The target is a Rap1a immunity protein domain-containing protein from Cupriavidus.

Target sequence: MKKLIITALGGALLSGNAMADIMWKDYRIAAATQKNEKEVDGLLDVYIAGATSSLGVANAQLQFDNKTLLYCQPGKLSLNPSNVRAMLDDRNSPVVAKFKDNMPLGMAIYYVLREAFPCK

Starting minibinder: MDREEVRRLLERLARRSKSAIEFLEDAFREIRERFDVSKEEAGEAMREAYEAMKESGETSPALYALPIVIDQGGDEEEIFELAEEAIEEAEQ

Computed backbone of the complex, before any changes:
């Protein structure tokens, strides 16, 4: 029993960069089959919060350098992970429809934010 | 009554809008220019439009804008005021 659990966890880590960036396929399966599982939701929420925060830092540096931002979210609007999940879960989004299975989830988050808040 | 018309307007704008900000700008302009509704009534219409669109399975960039302001805004008047402030910031 413990050896099978360790092997399963090691296999997930060894199956690639999924644990570093969680792949789009992993998100899609988790969202479809493990919705409302406390540990899974917590992991996804932390990942989304971290990725969104990092994108915000990148935007702040781009603005300081007087360069085009990655996406143009008004400062008054505060996103939570549930907002981002709604974007990722939109099966009718033409942007989401193009996501590849091995795309890092952080990249998927960037693309849905850019679709929602394009820069002009 | 005007609230129902605002809701239907919001649903039409959501289908046409290409981004969350475009939806908020168009909705704010149309509500302010065409309807004699309170901020509370406009916010209630925004919530009702979101629920109707979510129930129907319709998706658009506007679906991302509405839950952001609804989640953050508190009561209905605050929802509309938050959208107004975000538009003003985006125009700068």
């Amino acid at each position: 029993m413990k050896k099978l659990i360790i092997t399963a966890l090691g296999g997930a880590l060894l199956s690639g960069n999924a644990m570093a960036d969680i792949m789009w396929k992993d998100y899609r399966i988790a969202a479809a089959t493990q919705k409302n599982e406390k540990e899974v939701d917590g992991l996804l929420d932390v990942y989304i919060a971290g990725a969104t925060s990092s994108l915000g830092v990148a935007n702040a540096q781009l603005q300081f350098d007087n360069k085009t931002l990655l996406y143009c979210q008004p400062g008054k609007l505060s996103l939570n992970p549930s907002n981002v999940r709604a974007m990722l879960d939109d099966r009718n989004s033409p942007v989401v429809a193009k996501f590849k299975d091995n795309m890092p989830l952080g990249m998927a988050i960037y693309y849905v934010l850019r679709e929602a808040f394009p820069c002009k | 009554m005007d609230r129902e018309e605002v809701r239907r307007l919001l649903e039409r704008l959501a289908r046409r809008s290409k981004s969350a900000i475009e939806f908020l700008e168009d909705a704010f302009r149309e509500i302010r220019e065409r309807f004699d509704v309170s901020k509370e009534e406009a916010g209630e219409a925004m919530r009702e439009a979101y629920e109707a669109m979510k129930e129907s399975g319709e998706t658009s960039p506007a679906l991302y804008a509405l839950p952001i302001v609804i989640d953050q805004g508190g009561d209905e008047e605050e929802i509309f005021e938050l959208a107004e402030e975000a538009i003003e910031e985006a125009e700068q």

All structures and binding effects described here, however plausible, are computed rather than measured.

## Design 1: G57L and P67F

The binder's loop residue G57 has no steady target contact, and P67 in helix 4 grazes target N83. What do larger hydrophobic residues do here?

The design scores below the starting sequence, which remains the parent sequence. No reliable binding pose emerges. Crowding is possible, but neither replacement can be singled out.

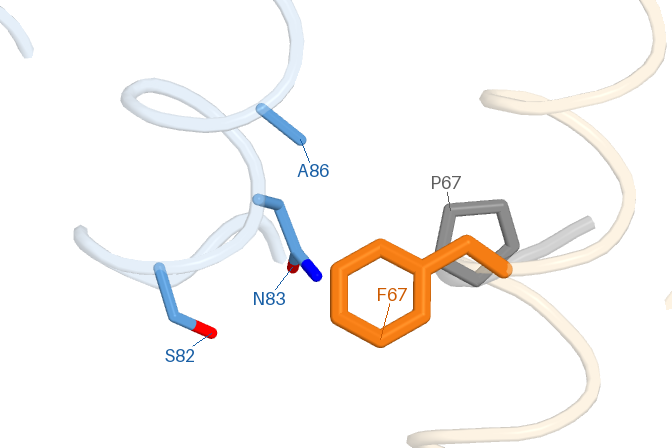
P67F near target S82, N83 and A86, with the old side chain gray, the new one orange and target residues blue. Throughout, dashed lines are the polar contacts of just the one model drawn; some don't hold up in repeat predictions, and the text doesn't count them.

## Design 2: K54R and A65G

Neither K54 in binder helix 3 nor A65 in helix 4 steadily touches the target. Does replacing them matter?

This pair comes out far ahead in the prediction and becomes the parent sequence. Neither new residue makes steady contact, but binder I21, P61 and Y64 gain packing against target F117, E115 and A116, respectively. The binder may settle differently against this patch.

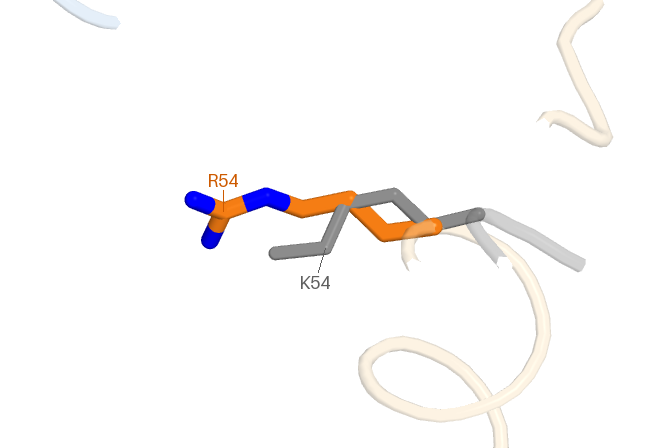
K54R, with no target residue close enough to draw.

## Design 3: V69A and E81D

Binder V69 in helix 4 brushes target L77, while E81 in helix 5 has no steady partner. What follows from shortening both?

The design scores far below the parent sequence and is dropped. It cannot be placed confidently on the target, which such sparse original contacts do not explain.

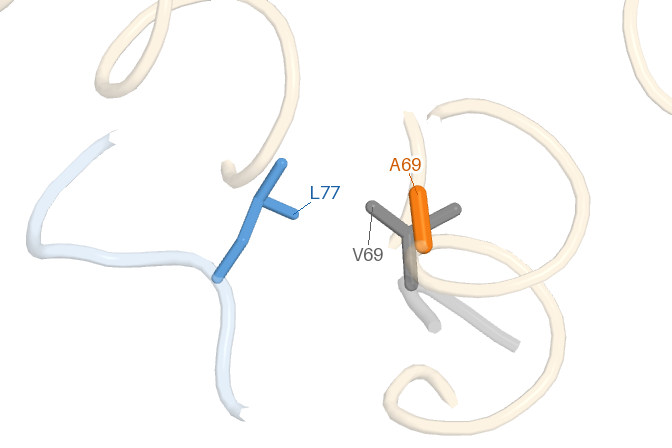
V69A beside target L77.

## Design 4: P67G

Binder P67 only skims target N83. How does flexible glycine compare with rigid proline?

The replacement is predicted to be harmful and is not kept. Glycine still skims N83, and binder E25 gains a salt bridge to target K120. However, binder T59 loses its hydrogen bond to target N92, and packing on target E115 and F117 thins, perhaps outweighing the gains.

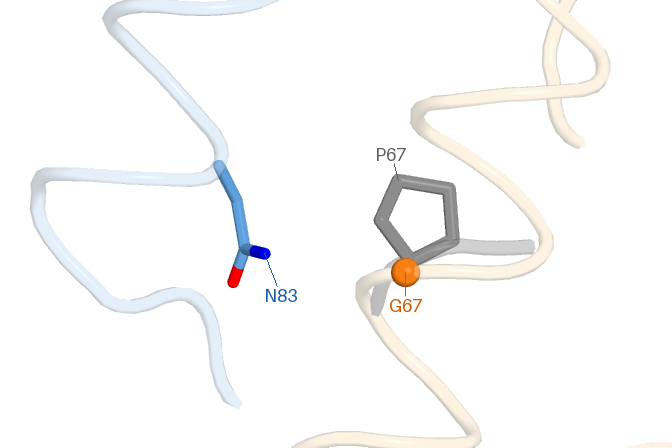
P67G beside target N83.

## Design 5: G73A and I79V

The binder's loop residue G73 and helix 5 residue I79 lack steady target contacts. What if one grows and the other shrinks?

The result is expected to be a stronger binder and becomes the parent sequence. Neither replacement engages the target, and binder L82 loses its packing against target K76 and L77, so the contacts leave the gain unexplained.

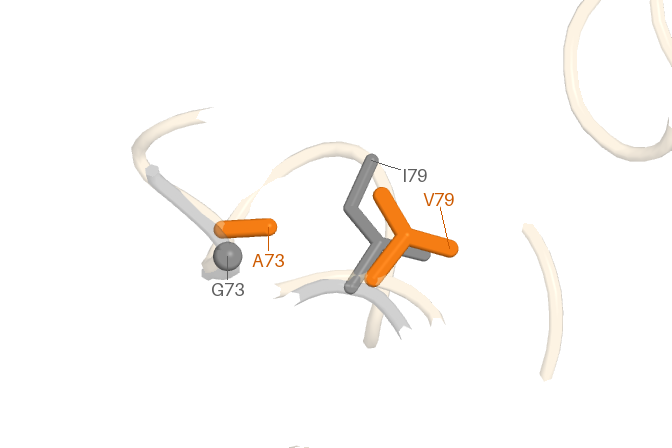
G73A and I79V, with no target residue close enough to draw.

## Design 6: E81D and Q92R

Binder E81 and the terminal Q92 have no steady hold on the target. What do a shorter acid and an added positive charge do?

They are predicted to be harmless but no help, and the parent sequence stays. Neither finds a steady partner, which probably explains the tie.

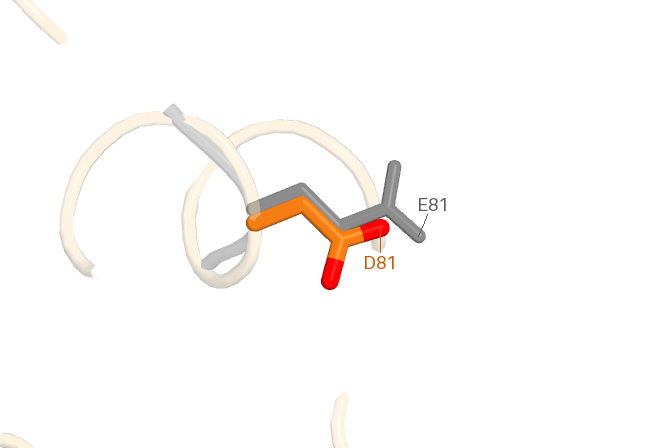
E81D, with no target residue near enough to show.

## Design 7: T59V and A86E

The binder's loop residue T59 hydrogen-bonds to target D90 and N92, and its A86 in helix 5 rests against target P74 and L77. How does changing their polarity play out?

The design comes out far behind in the prediction and is discarded, with no dependable pose. Valine lacks threonine's hydroxyl, and glutamate brings charge to a nonpolar patch; either could be responsible.

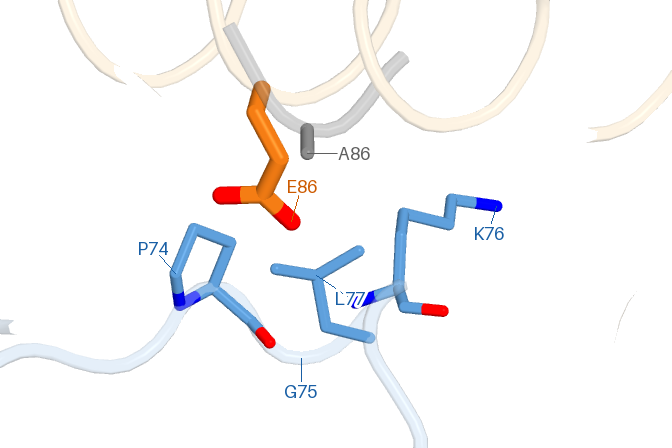
A86E, laid onto the earlier design's pose, near target P74, G75, K76 and L77.

## Design 8: E85H and A90E

In binder helix 5, E85 lies against target K76, and A90 lightly touches target P74 and K120. What happens when the negative charge moves along the helix?

The parent sequence stays, as this design scores far below it. No convincing complex forms in the model. Removing an acid beside target K76 may cost attraction, or glutamate may fit poorly at position 90.

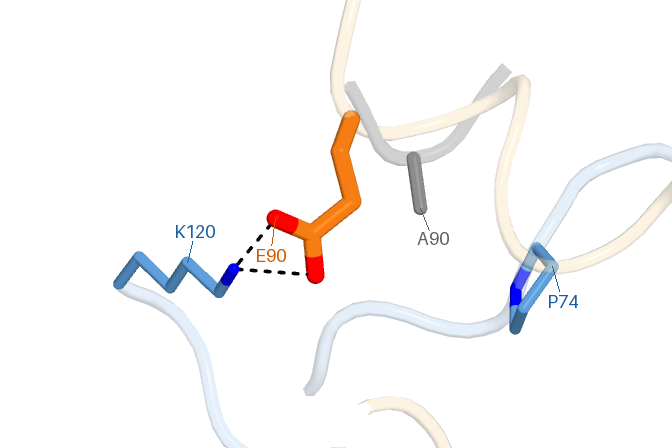
A90E near target P74 and K120.

## Design 9: S60L, Y64G and E89Y

Binder S60, in a loop, grazes target D90. Y64 in helix 4 contacts target M87 and A116 and hydrogen-bonds to D90, while E89 in helix 5 bonds to the target backbone at G75 and K76. What does replacing all three do?

The combination is predicted to be very harmful and is dropped. Its pose is uncertain, plausibly because Y64's ring and hydroxyl and E89's carboxylate disappear together.

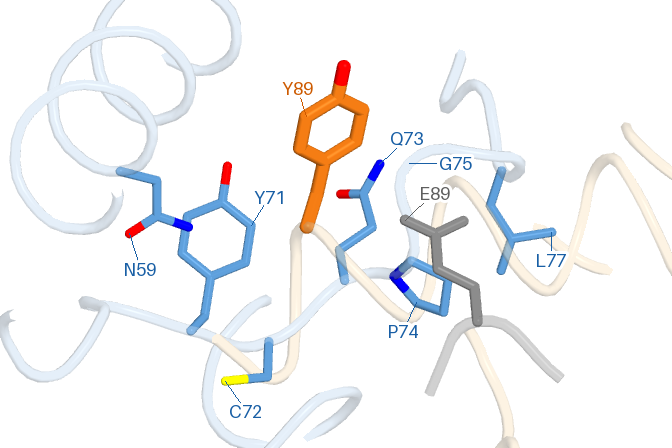
E89Y, laid onto the earlier design's pose, near target residues including Q73, P74 and G75.

## Design 10: E58Q, P67G and V69A

The binder's loop residue E58 has no steady contact, while P67 and V69 brush target N83 and L77. How do two earlier replacements fare alongside a new one?

Together they score above the parent sequence and replace it. Q58 grazes target N92, and binder G57 and T59 gain backbone hydrogen bonds to that residue. Removing a charge may help this loop settle near the target's acidic D90, though E58Q is not tested alone.

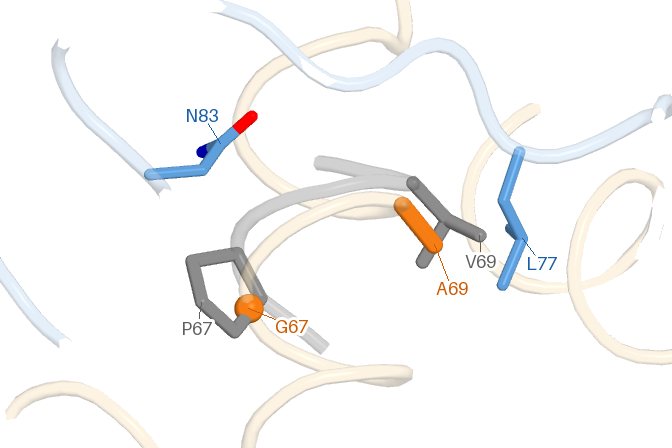
V69A and P67G with target L77 and N83.

## Design 11: E85R and E89I

Binder E85 leans on target K76, and E89 hydrogen-bonds to the backbone of the same target loop. What if both acids go?

The design is expected to be a much weaker binder and is set aside. It has no trustworthy pose. Arginine may repel K76, and isoleucine's side chain cannot hydrogen-bond.

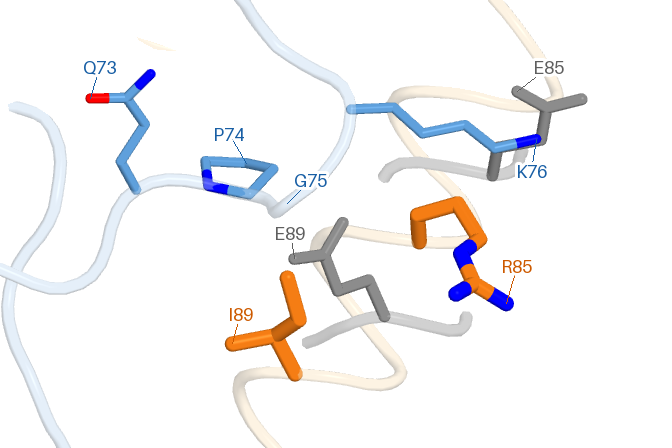
E89I and E85R near target Q73, P74, G75 and K76.

## Design 12: A86E and E89V

Binder A86 and E89 both touch target P74, with E89 also bonding to the neighbouring backbone. What if the acid sits at 86 instead?

The prediction puts this design far behind, so it is not kept. E86 retains packing on target P74 and L77, but V89 only rests on P74. Losing the bonds to target G75 and K76 probably contributes, as may binder D71's lost bond to target N80.

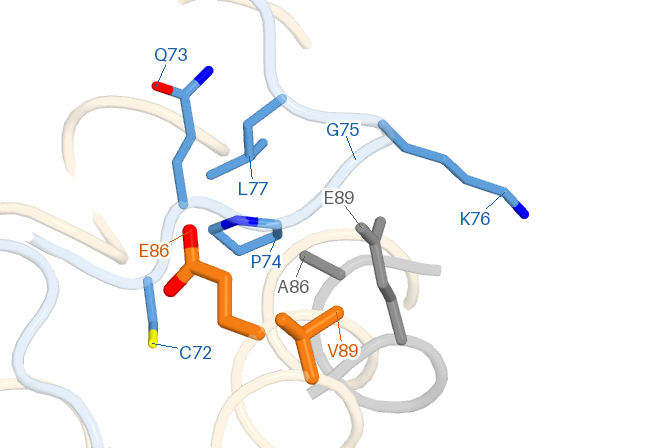
A86E and E89V along target residues C72 to L77.

## Design 13: Y64I and E89A

Binder Y64 hydrogen-bonds to target D90, and E89 to target G75 and K76. How do nonpolar side chains compare?

The design scores far below the parent sequence, which stays. I64 packs against target A86 and M87, and A89 against target P74, but neither keeps those hydrogen bonds. Packing alone seems insufficient at one or both sites.

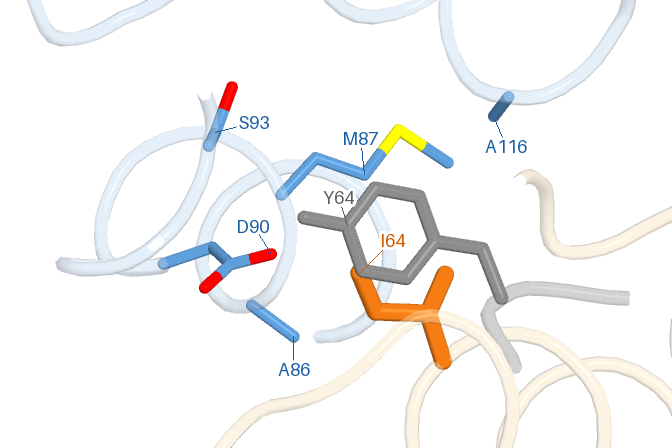
Y64I among target A86, M87, D90, S93 and A116.

## Design 14: S19F and Y64L

The binder's loop residue S19 sits against target P118, while Y64 spans target M87, D90 and A116. What do phenylalanine and leucine bring?

A much weaker binder is expected, and the pair is dropped. The model finds no confident placement. Losing tyrosine's bond to D90 is again a plausible cause, although bulk at position 19 could also interfere.

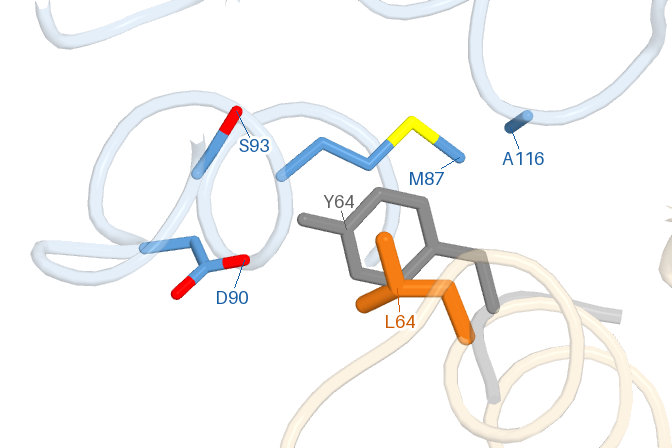
Y64L near target M87, D90, S93 and A116.

## Design 15: K18R and P61A

Binder K18, in a loop, grazes target E115, and P61 in helix 4 packs against it. What changes with arginine and alanine?

The design scores about level with the parent sequence, which is retained. A61 still meets E115, and R18 brushes target E115 and P118. These similar contacts may explain the tie, despite losses at target A116 and N80.

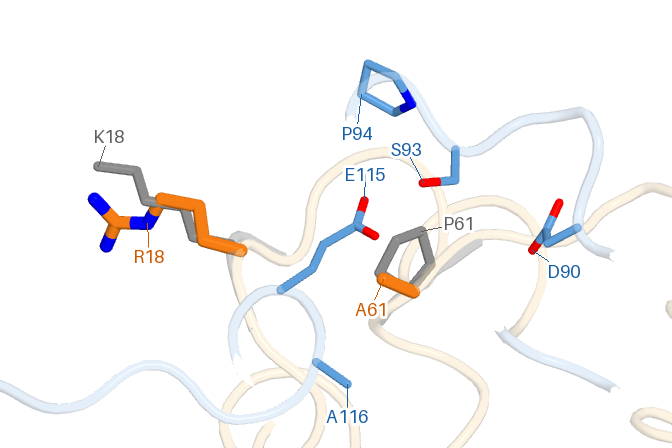
P61A and K18R near target residues including S93, P94 and E115.

## Design 16: G65W

Binder G65 in helix 4 has only faint contact with target L77 and F117. What happens when the smallest residue becomes the largest?

The replacement is predicted to be helpful and is kept. W65 packs against target P74, L77 and F117 and hydrogen-bonds to the backbone of target A116. Its indole probably fills a hydrophobic hollow, outweighing the contacts that binder S19 and A20 lose with target P118 and A116.

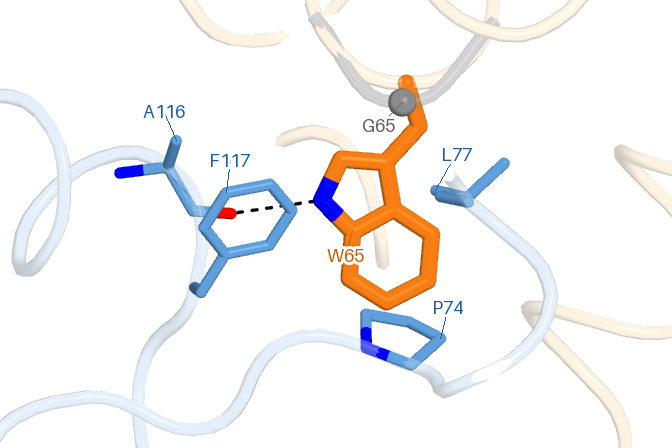
G65W among target P74, L77, A116 and F117.

## What the predictions favor

Design 16 is the best overall and scores far above the start. It carries K54R, E58Q, A65W (by way of glycine), P67G, V69A, G73A and I79V.

Final sequence: MDREEVRRLLERLARRSKSAIEFLEDAFREIRERFDVSKEEAGEAMREAYEAMRESGQTSPALYWLGIAIDQAGDEEEVFELAEEAIEEAEQ

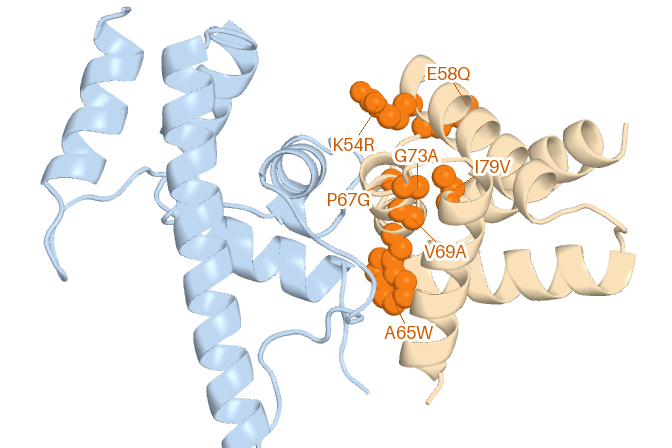
The final complex, with the target pale blue, the binder pale orange and side chains that differ from the start as orange spheres.

The predictions favor a hydrophobic centre with hydrogen bonds around it. Binder W65, I68 and the small A86 cover the target patch formed by P74, L77 and F117, and tryptophan at 65 is the only gain traced to a single replacement.

On one side, they favor tyrosine at 64 and threonine at 59, whose hydroxyls can bond to target D90. On the other, they favor glutamates at 85 and 89, beside target K76 and the G75 backbone. Binder D71 bonds to target N80, and Q72 to the backbone of target K76 and S78, though these two, like I68, are never varied.

The changes to avoid are removing the polar groups at binder 59, 64 or 89, replacing the acid at 85, and putting glutamate at 86 or 90. Each appears only in combinations that fall far behind, so its individual cost remains uncertain.